A histidine, the only one in the target's sequence, sits on a face of β-strands among valines, isoleucines and polar side chains. The target is a nuclear transport factor 2 domain protein from an unclassified Rutstroemia, and a 65-residue minibinder lays two helices across this face.

Target sequence: MNEPTEETQADVAAKAADVFVESFYDALNSPSGRSRLTSFYIKPSTLAPAEATITLNGNIIPNPAALQEMFEKKIEKTSYDAQSYDAHVINTNYNIGVEEGKLAGERDGSKMSIVVIVNGAVKYTSKNGDEGDERAFVENFVLVPNMEARNPKAPKGIRKWLIQSQIFRLVV

Starting binder: MTEEEELERLLVRAKIASLRVLLRRARRRGGPDDPEERRREAEAVAAMVEASRELYEQLRRRRRR

All structures and binding effects described here are computed predictions, not experimental measurements.

What happens with L11R in the binder's first helix and E41Y in its second, where neither original residue steadily touches the target?

Prediction: The variant ranks higher and becomes the best design so far. R11 hydrogen-bonds to the target's S84, while Y41 only grazes its I167. The new bond may help, though the two substitutions cannot be separated.

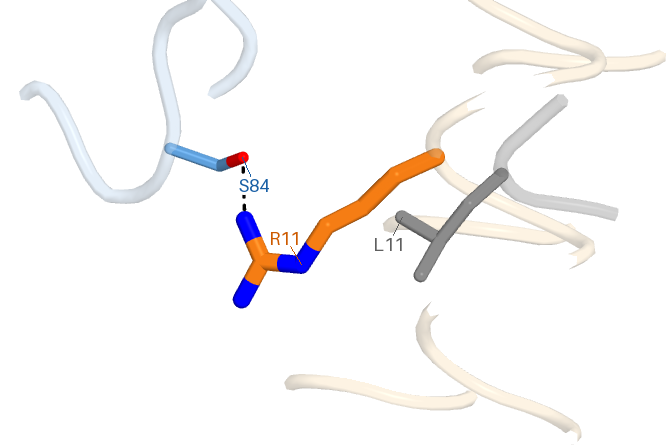
L11R beside the target's S84, with the old side chain gray, the new one orange and target residues blue. Only one of the repeated predictions is pictured each time, with dashes for its possible hydrogen bonds; some don't hold up in repeat predictions, and the text doesn't count them.

How do V21I and L22F fare, given that V21 grazes the target's I167 and L22 rests on its V115 and N140?

Prediction: Predicted affinity falls sharply, and no reliable pose emerges. Both side chains grow, so crowding against the strands is plausible. Neither is kept.

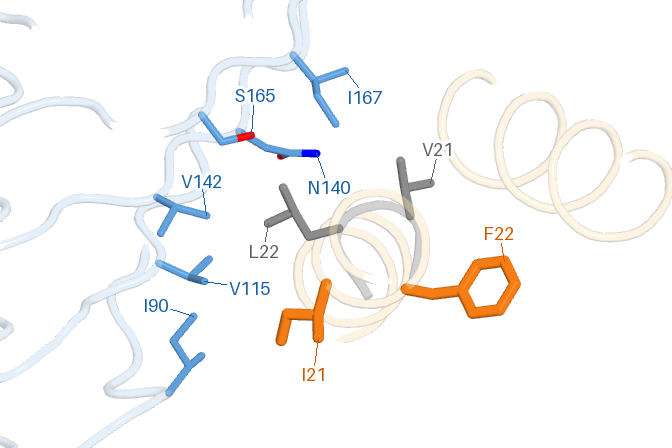
L22F and V21I overlaid on the earlier pose, near the target's V115, N140 and I167.

What about R11M and Y41W, replacing the arginine bonded to the target's S84 and the tyrosine skimming its I167?

Prediction: This variant ranks lower and is dropped. M11 only brushes S84, and W41 adds no contact. Losing the hydrogen bond may be the cost, even though the binder's K15 gains a salt bridge to the target's D86.

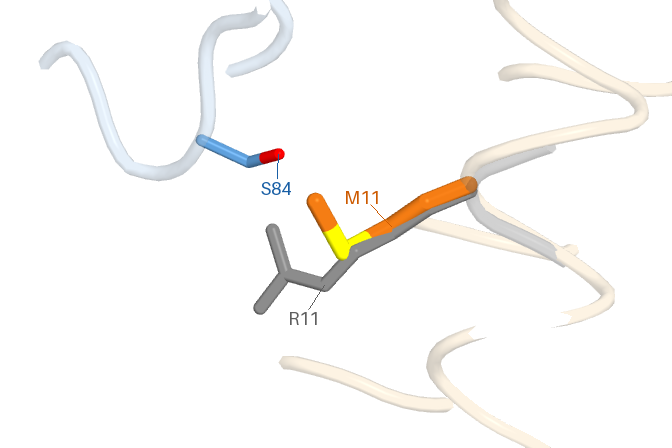
R11M next to the target's S84.

R11 bonds to the target's S84, A14 has no steady partner, and L19 lies against the target's I117. What follows from R11L, A14L and L19G?

Prediction: The variant ranks far lower, cannot be placed with confidence and is discarded. Glycine removes a nonpolar side chain and tends to loosen helices, but any of the three substitutions could contribute.

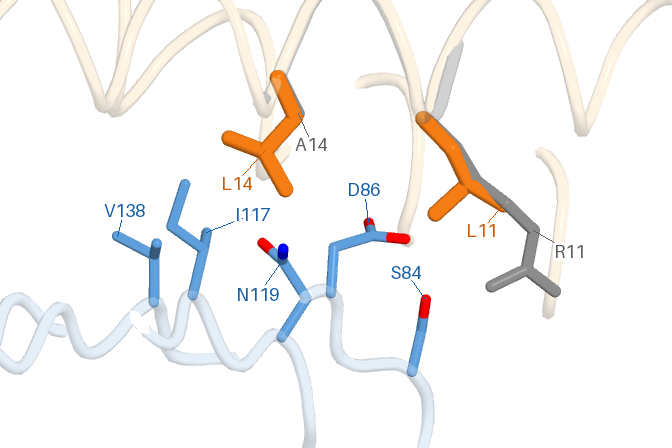
R11L and A14L overlaid on the earlier pose, near the target's S84, D86 and I117.

What do L19I and R25H do, when L19 meets the target's I117, and R25 lies on its T53 and I167 and hydrogen-bonds to T53, T55, S165 and the Q166 backbone?

Prediction: The ranking holds about level, and neither is adopted. I19 touches the target's H88 as well as I117, while H25 retains only the contact with I167. The arginine's bonds may be worth little, or I19 may offset their loss.

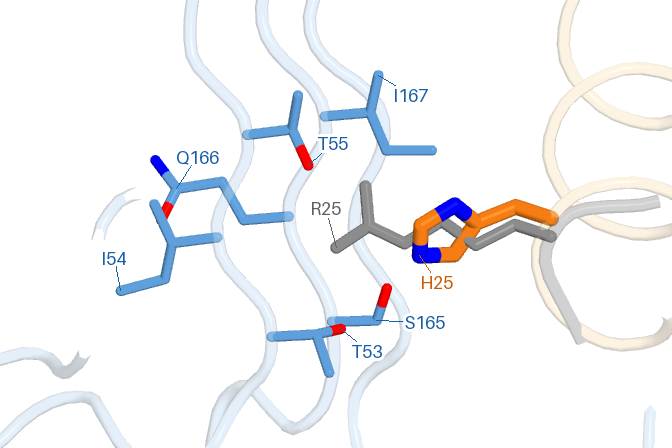
R25H among the target's T53, T55, S165, Q166 and I167.

S18 touches the target's I117 and bonds to its N140, L19 also meets I117, and L59 in the second helix skims the target's Q83 and S84. Where do S18N, L19K and L59M lead?

Prediction: Predicted affinity drops steeply, leaving no dependable pose, and all three are set aside. A charge beside I117 or extra bulk at position 18 could be responsible.

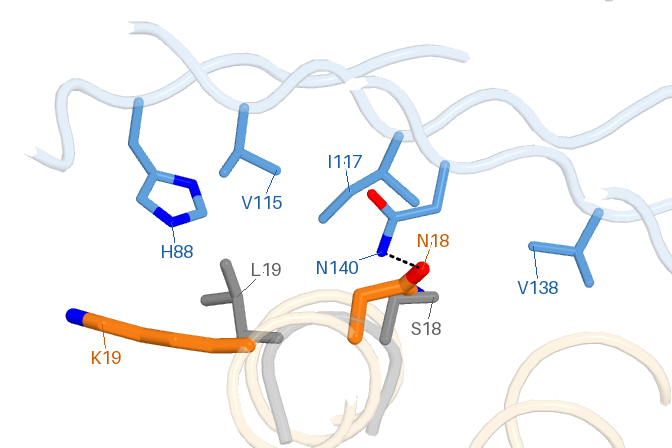
S18N and L19K near the target's H88, V115, I117 and N140.

M48, in the binder's second helix, rests on the target's V138 and R169. What is the effect of M48F?

Prediction: On its own, this substitution ranks far lower and yields no trustworthy pose. A rigid ring probably cannot fit where flexible methionine does, so M48 stays.

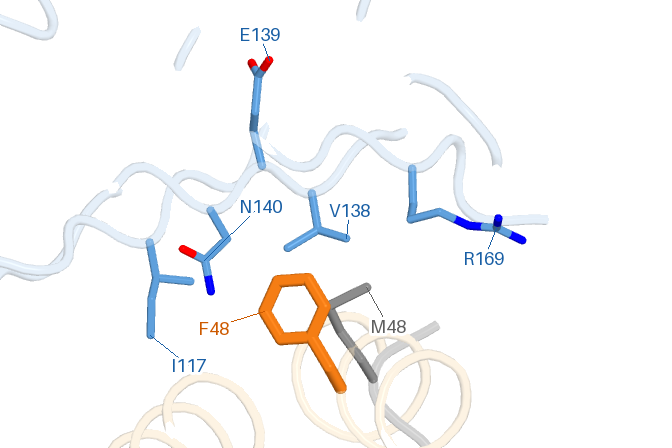
M48F beside the target's V138, N140 and R169.

How do Y41F and Y56I compare, given that Y41 brushes the target's I167, and Y56 bonds to its E134 and covers A136 and V172?

Prediction: Predicted affinity is essentially unchanged, and both tyrosines remain. F41 has no steady contact, and I56 settles against the target's N119 and A136. New packing here and elsewhere may balance the lost bond.

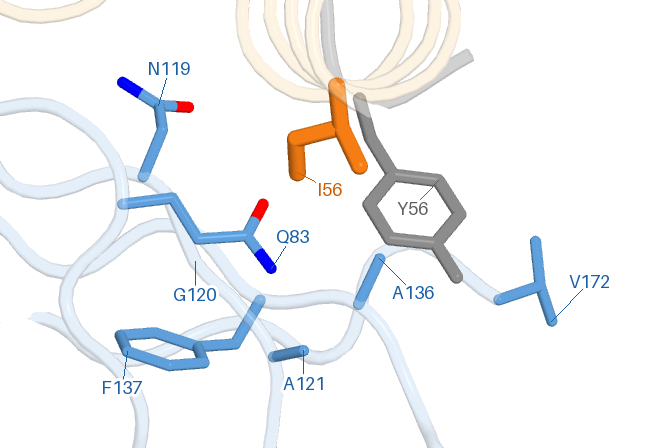
Y56I near the target's N119, A136 and V172.

V49, in the second helix, lies against the target's R169 and V171. What does V49L do?

Prediction: Predicted affinity rises sharply, making this the best design so far. L49 keeps the same partners, while the binder's R53 gains contact with V171 and its L19 with the target's H88. Leucine reaches farther and favors helices more than valine, so it probably seats this helix better.

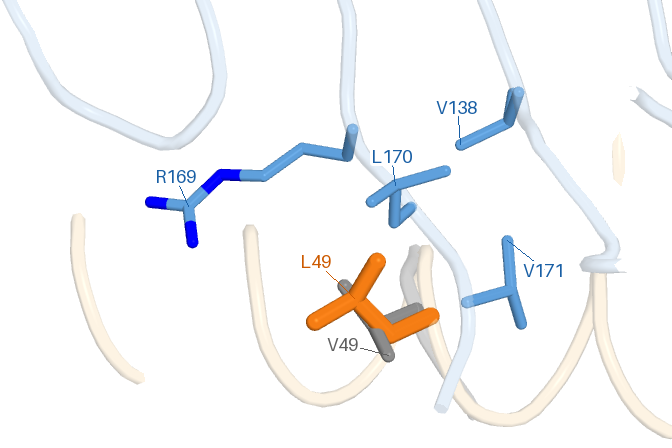
V49L beside the target's V138, R169 and V171.

What comes of R25H, V45T and L59I? R25 bonds to the target's T53, T55 and Q166 and lies on T53 and I167; V45 grazes the target's R169, and L59 its Q83 and S84.

Prediction: The variant ranks higher, and all three carry forward. H25 rests on I167, T45 still grazes R169, and I59 sits against Q83. The binder's R63 also touches Q83 and switches its salt bridge from the target's E134 to D81. Closer packing around Q83 may explain the gain, though no substitution is isolated.

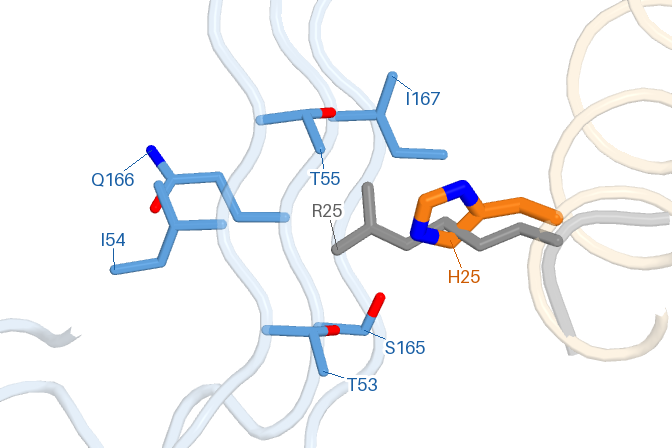
R25H near the target's T53, T55, Q166 and I167.

K15 lies on the target's D86 and I117, R29 on its T53, and L55 on its N119. How do K15N, R29L and L55I fare?

Prediction: This combination ranks far lower, has no credible pose and is abandoned. Asparagine may be too short to span D86 and I117, but the other substitutions could matter as much.

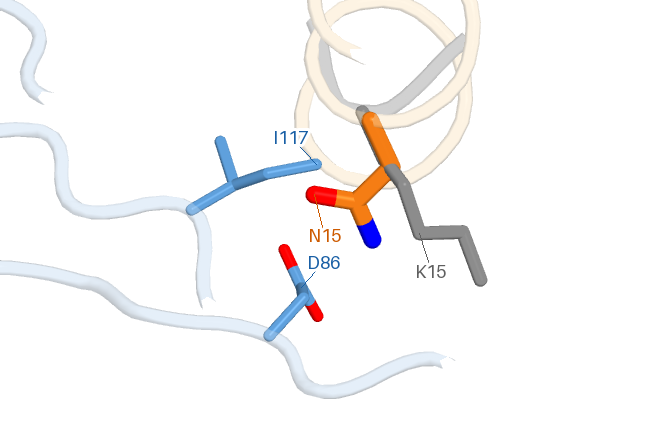
K15N overlaid on the earlier pose, by the target's D86 and I117.

L49 sits against the target's R169 and V171. What happens with L49Y?

Prediction: Predicted affinity falls a long way, so leucine stays. Y49 touches V171 but loses R169, and the binder's R53 loses V171. With valine also well behind leucine, the spot seems to suit an aliphatic side chain of intermediate size.

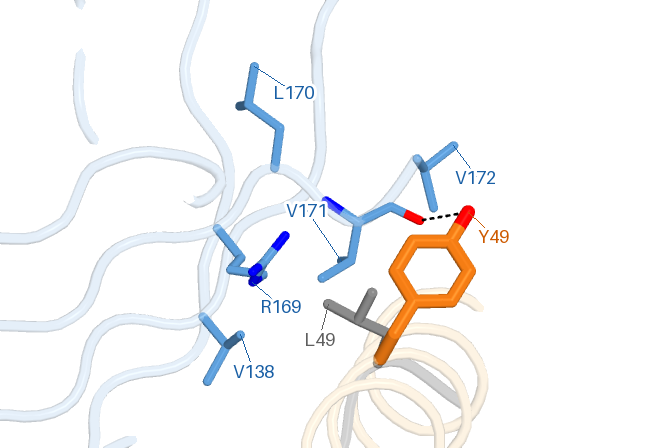
L49Y beside the target's R169, V171 and V172.

What about L22V and R60Q, where L22 contacts the target's V115, N140 and I167, and R60 has no steady partner?

Prediction: Ranking higher, this variant becomes the best design so far. V22 keeps V115 and N140, and Q60 hydrogen-bonds to the target's Q83. The new bond, an easier fit at position 22, or both could account for the gain.

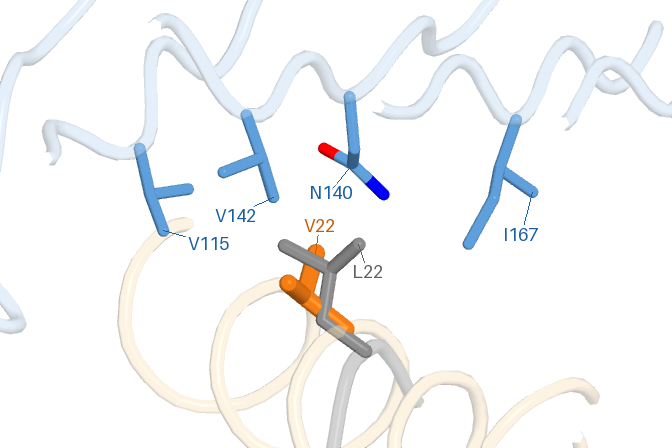
L22V near the target's V115, N140 and I167.

K15 stretches over the target's D86, H88 and I117, and V22 meets its V115 and N140. What do K15R and V22E bring?

Prediction: Predicted affinity falls, and neither is retained. R15 bonds to H88 but leaves D86 and I117, while E22 bonds to N140 but leaves V115. The new hydrogen bonds apparently do not repay the lost packing.

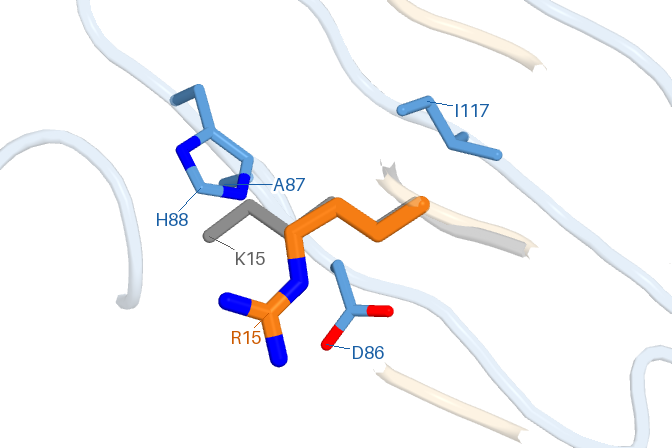
K15R among the target's D86, H88 and I117.

How do R11T and L19N fare, with R11 bonded to the target's S84 and L19 covering its H88, V115 and I117?

Prediction: The variant ranks lower and is not kept. T11 scarcely reaches S84, and N19 bonds to H88 but gives up V115 and I117. Uncovering this nonpolar patch and losing the S84 bond are both likely costs.

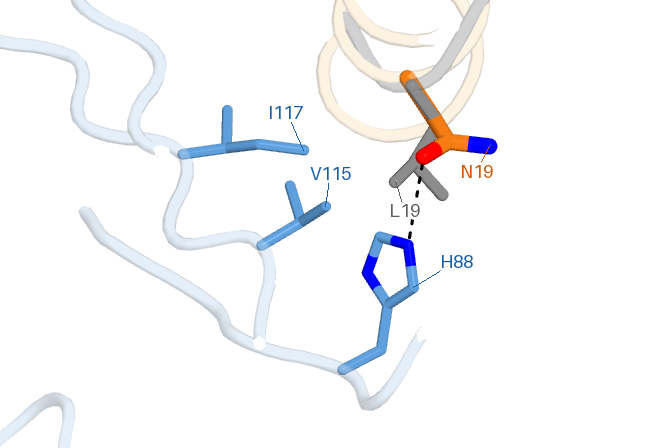
L19N by the target's H88, V115 and I117.

E37, in the binder's second helix, makes no steady target contact. What does E37A do?

Prediction: The variant ranks about the same and is not adopted. A37 has no steady contact either, which suggests the position matters little to the interface.

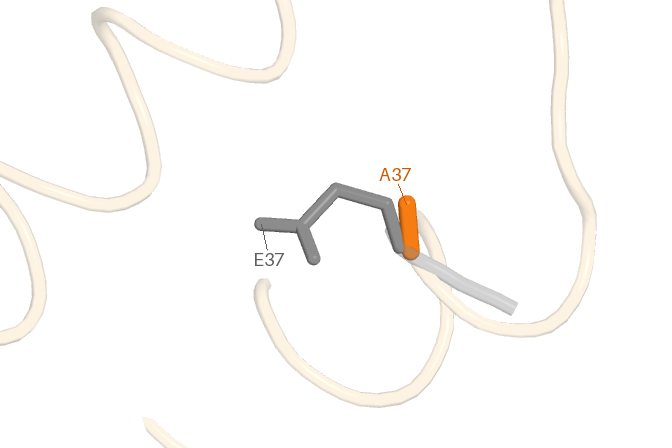
E37A, with no target residue close enough to be drawn.

The overall best design carries L11R, L22V, R25H, E41Y, V45T, V49L, L59I and R60Q. It ranks far higher than the start, and its interface is modelled with confidence.

Final binder: MTEEEELERLRVRAKIASLRVVLRHARRRGGPDDPEERRRYAEATAAMLEASRELYEQIQRRRRR

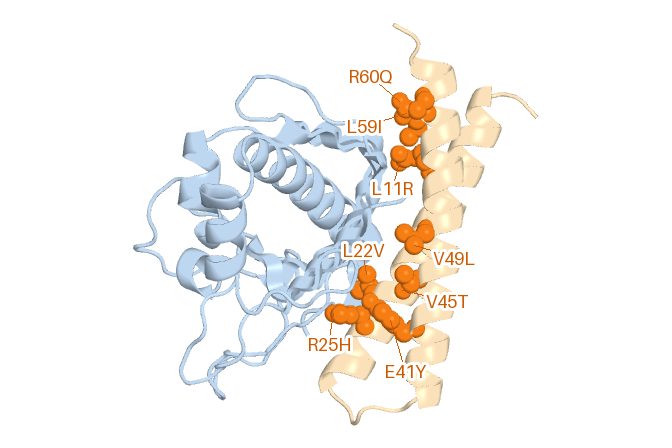
The whole final complex, with the target pale blue, the binder pale orange and side chains that differ from the start as orange spheres.

The predictions favor closely fitted, mostly aliphatic side chains at the center of this site. On the binder's second helix, the clearest preferences are leucine at 49, against the target's R169 and V171, and methionine at 48, against its V138 and R169. On the first helix, they favor lysine at 15, a small serine at 18, leucine or isoleucine at 19 and a compact nonpolar residue at 22, together covering the target's H88, V115, I117 and N140, although these positions were only changed in combination.

Toward the edge, the higher-ranking designs offer arginine at 11 to the target's S84, isoleucine at 59 and glutamine at 60 to its Q83, and arginine at 63 to its D81. Binder positions 25, 37, 41 and 56 appear more tolerant. The predictions argue against aromatic rings at 48 and 49, and perhaps 22, and against trading the packing on the target's V115 and I117 for hydrogen bonds.